The target is a dual specificity protein phosphatase family protein from the FCB group.

Target sequence: MDFVLDNIAIGSYEDAVNLSALEDHDITAVLDLTVETSYSLPPSILKLKVPMEDCMPMNHEHIRMALRWLRAVAEERKVLVHCLAGISRSTTMVLCYLYEEHGLSFQDAYTLIKSKRDRVQPHPALLESVQAYYNLTEDWQPTG

Starting binder, a 64-residue minibinder: RLPRRWQIAFRFRGENGAVAYAYDNFDARDYAQITSEEAARRLREILGLPPDAPVEEEEPEELR

This is the structural model for those sequences.
């Protein structure tokens, strides 16, 4: 897993089920964005599962619920945001968090995430749903 | 201070087919136990759902 902020990490399903890694990184909250996985965590770790299909537009209610929960728990906890591979769905959610909570442009948010986790590649269908969620009129695709 | 473990699994339903599964852990050994209704109410507020949003209590260890 890779920390994009001091308290927000992006990772894979393998990171989420690796309890030693969660403990070593002081993760006490997990945002699971998968449809395809099912797993348990110790009672000391908060979990929200918001199931999202890979490579498909995100439901706007899912975006809202996930971001509200993430904002609430990130105040006092280190949070792992994950999907299956930690490439697309989790990256897109953290883009939204950086845009909404830290005032970064999408390009600056992407550049920050990419600098911490080189493999990230948010899918265009996810990005289109994000632009619609924020009522943006310009199409954006990451560069770099 | 606050209860540290609470094993409640909730399925919340939002608009347009949205669902979220929340696993909240509270430790009841210290003080008065937070009820499932109180936990669901707090989670609805956090998630931005109406106070009467549908919720089902699920098995705490996983979605099955």
């Amino acid at each position: 897993m890779d920390f994009v902020l001091d308290n927000i990490a992006i990772g894979s399903y393998e990171d989420a089920v690796n309890l030693s890694a969660l403990e070593d990184h002081d993760i006490t909250a997990v945002l699971d964005l998968t449809v395809e996985t099912s797993y348990s965590l110790p009672p000391s770790i908060l979990k929200l599962k918001v199931p999202m299909e890979d490579c498909m537009p995100m439901n706007h209610e899912h975006i809202r619920m996930a971001l509200r929960w993430l904002r609430a728990v990130a105040e006092e906890r280190k949070v792992l945001v994950h999907c299956l591979a930690g490439i697309s769905r989790s990256t897109t959610m953290v883009l939204c968090y950086l845009y909404e909570e830290h005032g970064l442009s999408f390009q600056d948010a992407y550049t920050l995430i990419k600098s911490k986790r080189d493999r990230v590649q948010p899918h265009p269908a996810l990005l289109e749903s994000v632009q619609a969620y924020y009522n943006l009129t310009e199409d954006w695709q990451p560069t770099g | 201070r606050l209860p540290r473990r609470w094993q409640i699994a909730f399925r919340f339903r939002g608009e347009n087919g949205a669902v979220a599964y929340a696993y909240d852990n509270f430790d009841a050994r210290d003080y008065a136990q937070i009820t499932s209704e109180e936990a669901a109410r707090r989670l609805r507020e956090i998630l931005g759902l109406p106070p009467d949003a549908p919720v089902e209590e699920e098995e705490p260890e996983e979605l099955r």

Every structure and every binding outcome described here is computed; none has been measured in a lab.

The first variant is E15W. Its predicted affinity falls sharply. E15 sits in the loop leading into the binder's second strand, where it lies against the target's E61, a residue of the same negative charge. Tryptophan removes that like-charge pairing, yet the model no longer settles on a reliable placement for the binder, so there are no new contacts to read. A likely reason is size: the large aromatic ring may not fit where glutamate did. The parent sequence keeps E15.

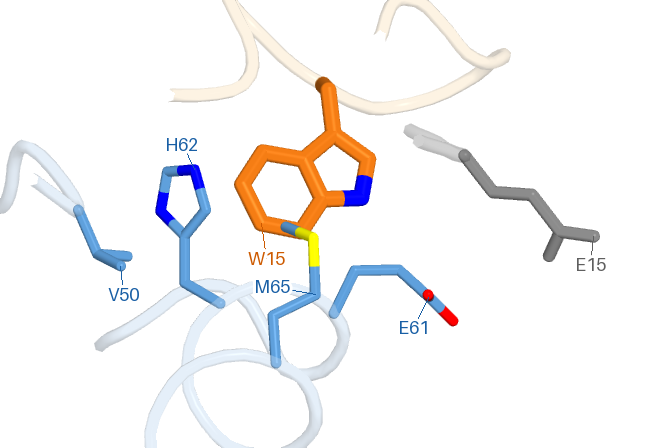
E15W laid onto the parent's pose, with the old side chain in gray, the new one in orange and the target's V50, E61, H62 and M65 in blue. These views use one predicted model apiece and draw its polar contacts as dashes; some don't hold up in repeat predictions, and the text doesn't count them.

Next comes Y23E, in the middle of the binder's second strand. This variant is a better predicted binder. In the parent sequence, Y23 pairs backbone to backbone with the target's K47 and rests its side chain against that same lysine. E23 keeps both contacts and adds a hydrogen bond to the target's S40. The shorter, charged side chain probably suits this polar edge, with a serine and a lysine in reach, at least as well as the tyrosine ring. E23 is carried forward.

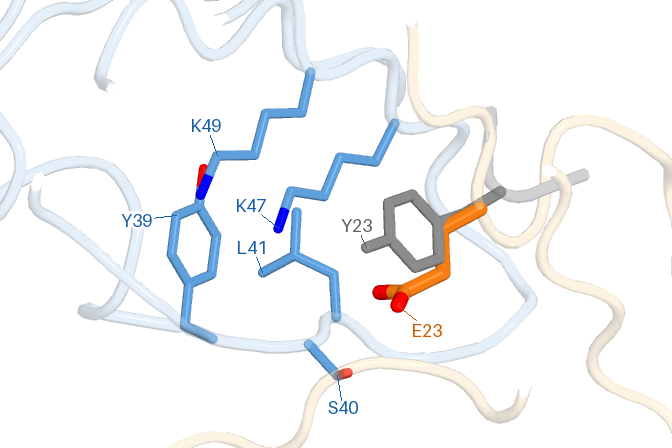
Y23E, with the target's Y39, S40, L41, K47 and K49.

E58V changes a loop residue near the binder's C-terminal end. Predicted affinity rises again, although neither the old glutamate nor the new valine has a lasting contact with the target. What differs lies elsewhere: the backbones of the binder's E15 and N16 now hydrogen-bond to the target's E61, and N16 also rests against it. In exchange, N16 loses its backbone bond to N59, V19 its packing on P51, and L47 a backbone bond to R64. Nothing in these contacts ties the gain directly to valine, so the cause stays open. V58 joins the parent sequence.

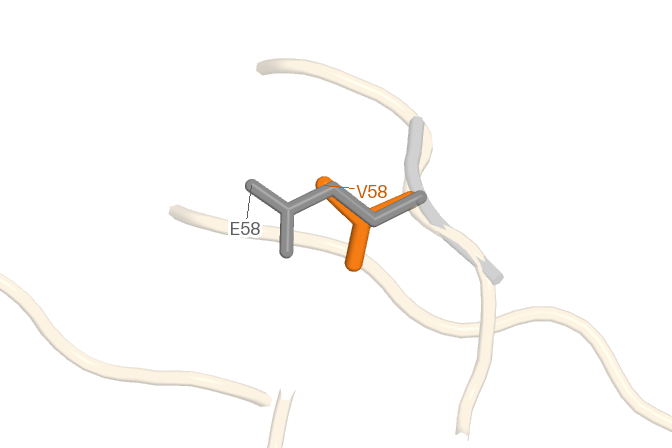
E58V, with no target residue close enough to be drawn.

The next variant combines E23R + L47R. It is a far poorer predicted binder, and its pose can't be trusted. In the parent sequence, the binder's E23 lies along the target's K47, while the binder's L47, on the second helix, nestles among the target's L48, M65 and W69. Arginine would put a positive charge beside a lysine at the first site and into a greasy cluster at the second, and either could plausibly hurt. Because the edits come together, the blame can't be divided between them. Neither is kept.

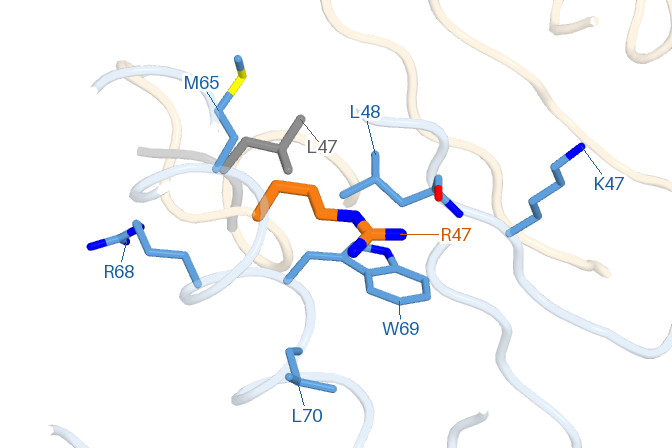
L47R laid onto the parent's pose, with the target's K47, L48, M65, R68, W69 and L70.

L47I is a much gentler change at the same helix position, swapping one greasy side chain for another of equal size but different branching. Even so, predicted affinity falls a long way. I47 still packs on the target's M65 and W69 but loses L48. Further off, the binder's Q7 comes away from P43 and A20 from M65. The inference is that this pocket is sensitive to side-chain shape as well as to greasiness. The parent sequence keeps L47.

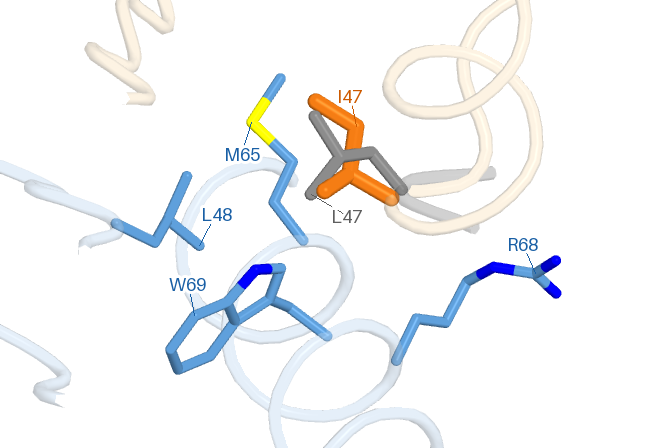
L47I, with the target's L48, M65, R68 and W69.

E23Y puts the original tyrosine back on the second strand, now alongside V58. Predicted affinity hardly moves. Both residues pair with the target's K47 through the backbone and lie against its side chain, and in this parent sequence E23 no longer shows the hydrogen bond to S40 that it had when it first appeared. With the contacts alike, a similar result is unsurprising. E23 stays.

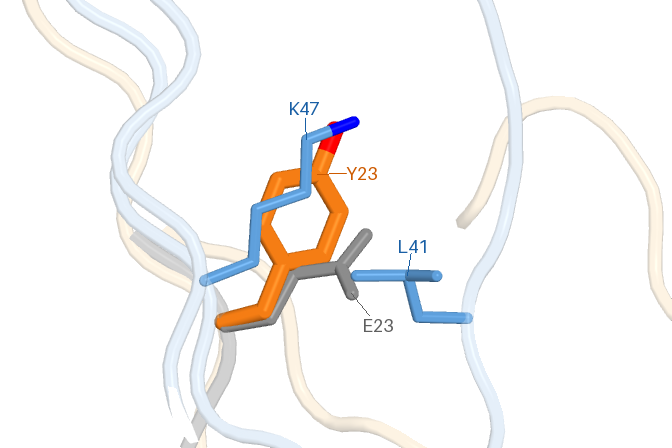
E23Y, with the target's L41 and K47.

E23Y + N25D keeps that tyrosine and adds an edit two residues along the strand. This variant is a far poorer predicted binder. The side chain of N25 hydrogen-bonds to the backbone of the target's P43 and packs on that proline; D25 makes only glancing contact with P43, S44 and L46. Two more hydrogen bonds disappear, from Q7's side chain to the backbone of L41 and from A18's backbone to E61. Since E23Y alone changes almost nothing, the drop points to N25D. Aspartate is nearly the same size as asparagine, so its negative charge and missing amide group are the likely problem. The parent sequence is unchanged.

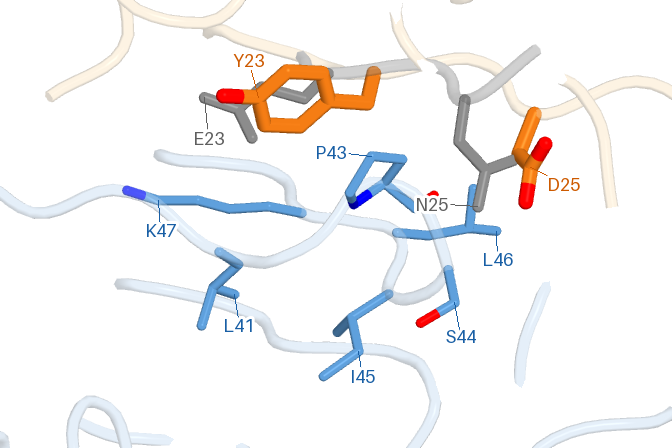
N25D and E23Y, with the target's L41, P43, S44, I45, L46 and K47.

A22L enlarges a small residue on the second strand, between Y21 and E23. Predicted affinity falls steeply, and the model gives no dependable pose. A22 only grazes the target's K47 and L48, which might suggest space for something bigger. The result suggests the reverse: leucine's extra bulk probably has nowhere to go. A22 remains.

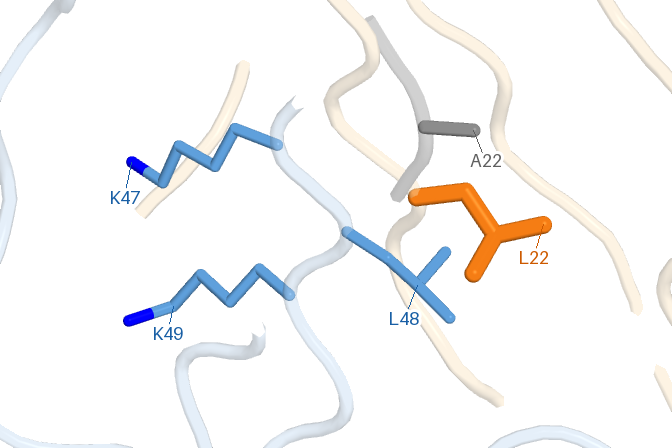
A22L, with the target's K47, L48 and K49.

E23M tests an uncharged, flexible side chain at position 23. It is about as good a predicted binder as the parent sequence. M23 keeps the backbone pairing with the target's K47 and the packing against it. Glutamate, tyrosine and methionine therefore perform alike here, perhaps because the shared backbone pairing matters more than the side chain's chemistry. E23 is retained.

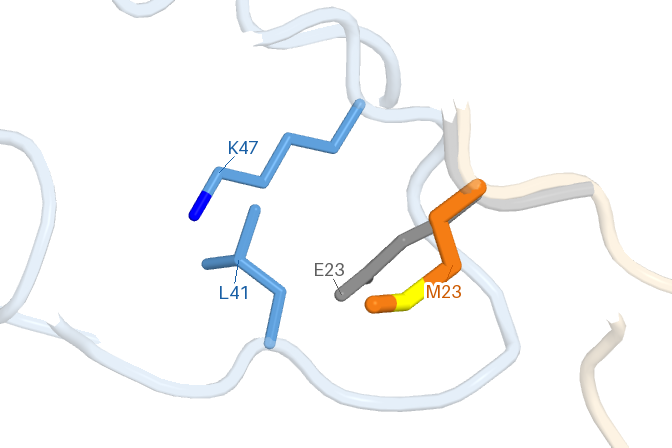
E23M, with the target's L41 and K47.

A22R returns to the small strand residue, this time with a long, positively charged side chain. This is a much poorer predicted binder, again without a credible pose. Charge could add to the trouble, since the target's K47 is close by, but uncharged leucine fails here too, so size is the simpler shared explanation. A22 stays.

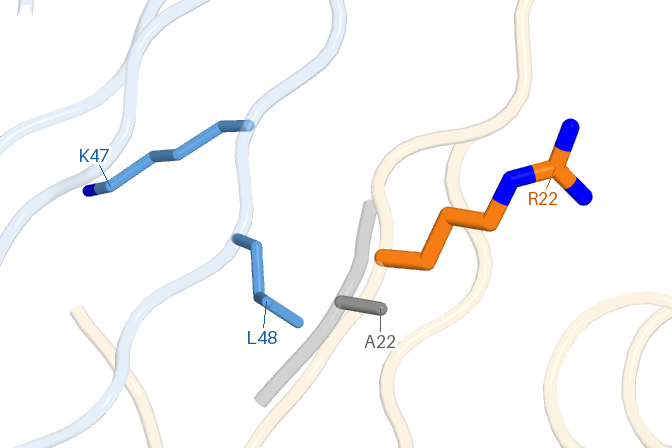
A22R, with the target's K47 and L48.

N16Y + R64D pairs a loop edit before the second strand with one at the binder's last residue. Predicted affinity drops heavily, and the binder's placement becomes unreliable. N16 hydrogen-bonds to the target's E61 through its backbone and packs on it, whereas R64 only brushes T37. The large ring of Y16 may disturb the closer of these two contacts, but no variant separates the edits, so that remains a guess. Both are dropped.

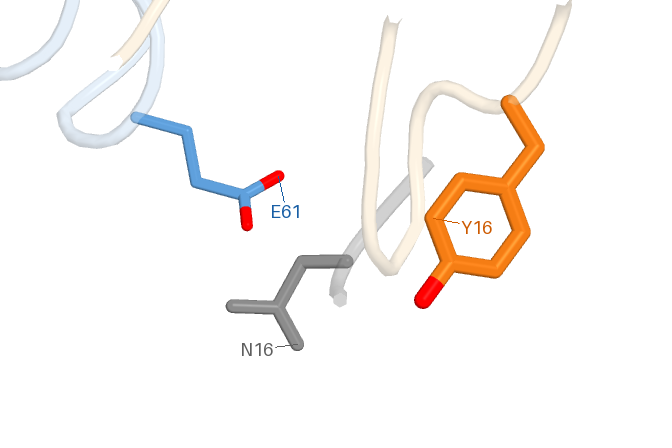
N16Y laid onto the parent's pose, with the target's E61.

Y21F removes a single hydroxyl group from the second strand. The variant is a plainly poorer predicted binder, though not a collapse. F21 retains everything listed for Y21: backbone pairing with the target's K49 and packing on K49 and P51. The one recorded loss is at Q7, whose side chain gives up its hydrogen bond to the backbone of L41. The contacts don't show what the hydroxyl contributes, only that the prediction favors having it. Y21 is kept.

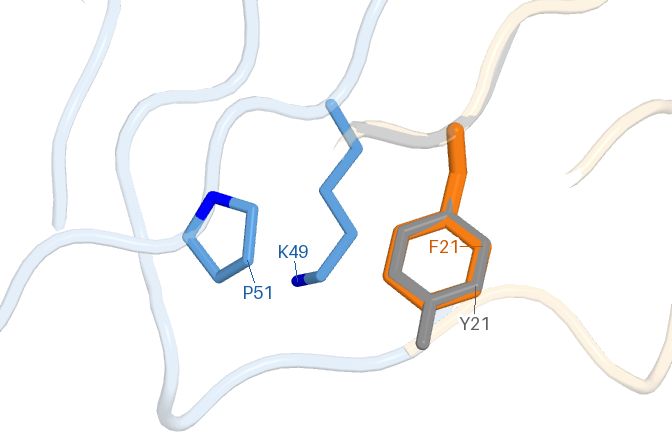
Y21F, with the target's K49 and P51.

E45K + L47W alters two neighbors on the second helix. Predicted affinity falls far, with no trustworthy pose. E45 hydrogen-bonds through its backbone to the target's R68, and L47 fills the cluster of L48, M65 and W69. Lysine brings a positive charge near an arginine, and tryptophan is much bulkier than leucine; either might be harmful, and the pair can't be untangled. The parent sequence stands.

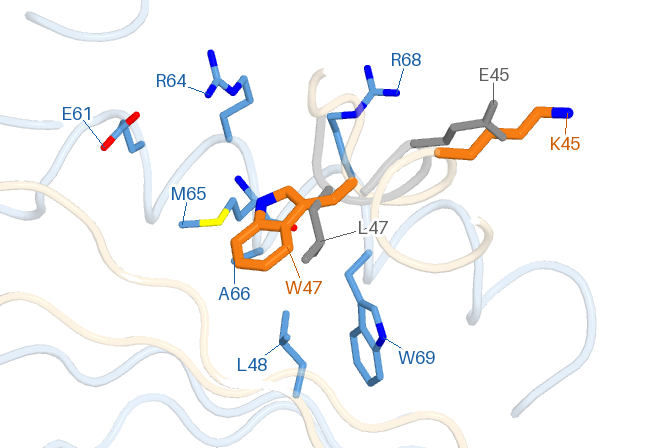
L47W and E45K laid onto the parent's pose, with the target's L48, E61, R64, M65, A66, R68 and W69.

L47P places proline in that same helix. It is a far poorer predicted binder, and the whole binder shifts on the target. P47 leaves L48, M65 and W69 and touches the target's L46 and V73 instead. The new pose gains some polar contacts, including a salt bridge from E23 to the target's K47, but loses others, such as E15's backbone bond to E61. Proline is a poor fit for most helices, which may be why the arrangement changes. L47 stays.

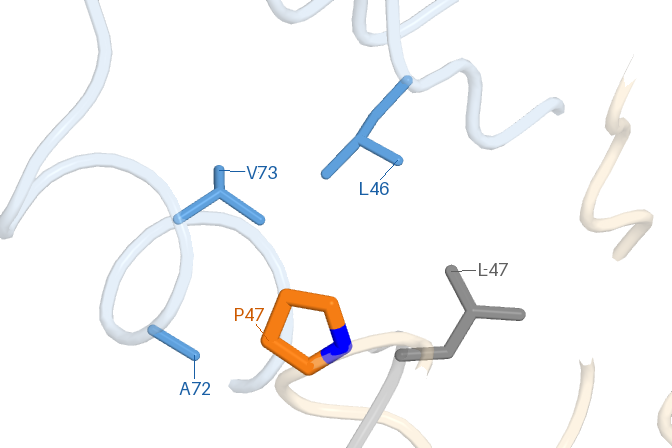
L47P, with the old binder laid onto the new pose and the target's L46, A72 and V73.

G48R edits the loop residue just after the second helix. Predicted affinity falls severely, and no reliable pose emerges. G48 has no side chain and only skims the target's R64 and R68. Arginine adds both bulk and a positive charge next to two positive residues, a likely source of repulsion. The glycine is kept.

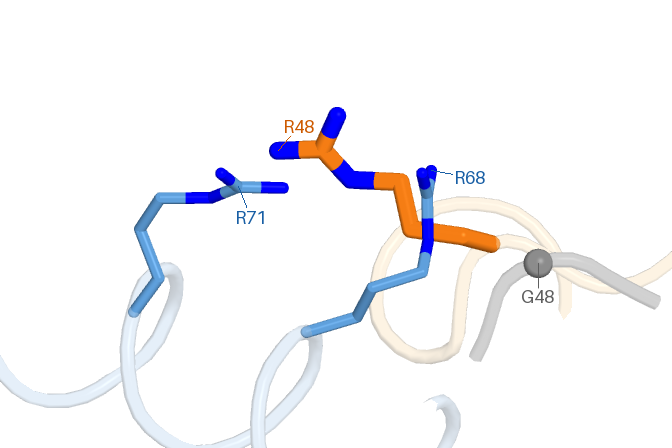
G48R laid onto the parent's pose, with the target's R68 and R71.

Q7M + D30E joins an edit on the first strand to one on the first helix. Predicted affinity rises by a large margin. Q7 hydrogen-bonds to the backbone of the target's L41 and packs on P43; M7 gives up the hydrogen bond but keeps the packing. Residue 30 has no steady contact before or after. Elsewhere, L2 now packs on the target's S44, while R5 ends up near R77, a like charge, and N25 loses its packing on P43. A greasy methionine plausibly suits a proline surface, but D30E was never tried apart from it, so the credit stays shared. Both edits are carried forward.

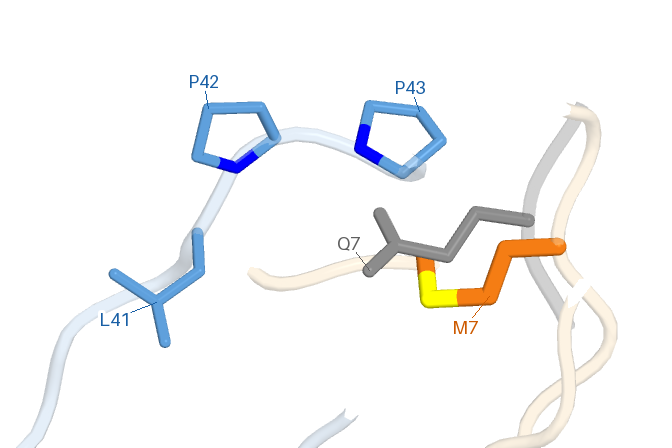
Q7M, with the target's L41, P42 and P43.

That makes this the best design overall, with Y23E, E58V, Q7M and D30E added to the start, and a far better predicted binder than the one it began as.

Final binder: RLPRRWMIAFRFRGENGAVAYAEDNFDAREYAQITSEEAARRLREILGLPPDAPVEEVEPEELR

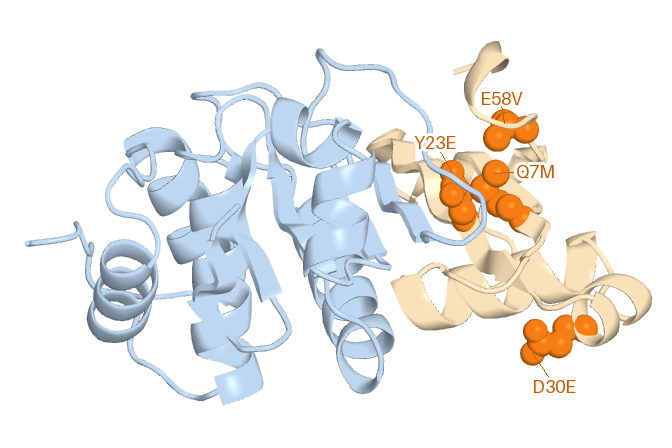
The whole final complex, with the target in pale blue, the binder in pale orange and the side chains that differ from the start as orange spheres.

What does this target want from a binder? The predictions favor a second strand that pairs with the target's K47 and K49 through the backbones of residues 23 and 21, and a second helix that offers a greasy side chain to L48, M65 and W69. At position 47 that side chain should be leucine: isoleucine and proline each fail alone, and arginine and tryptophan fail in company. Position 21 favors tyrosine over phenylalanine, and position 25 favors asparagine, whose side chain reaches the target's backbone near P43. Position 23 is forgiving, accepting glutamate, tyrosine or methionine; arginine there was tested only beside L47R.

Positions 22 and 48 call for the smallest residues, alanine and glycine, and bulk is best avoided at both. E15 should not become tryptophan. Keeping N16 and E45 is the cautious choice, since their replacements were tried only in losing pairs. Methionine at position 7 looks promising against P43, though its benefit is not separated from D30E. Valine at position 58 also helps in the predictions, for reasons the contacts do not reveal.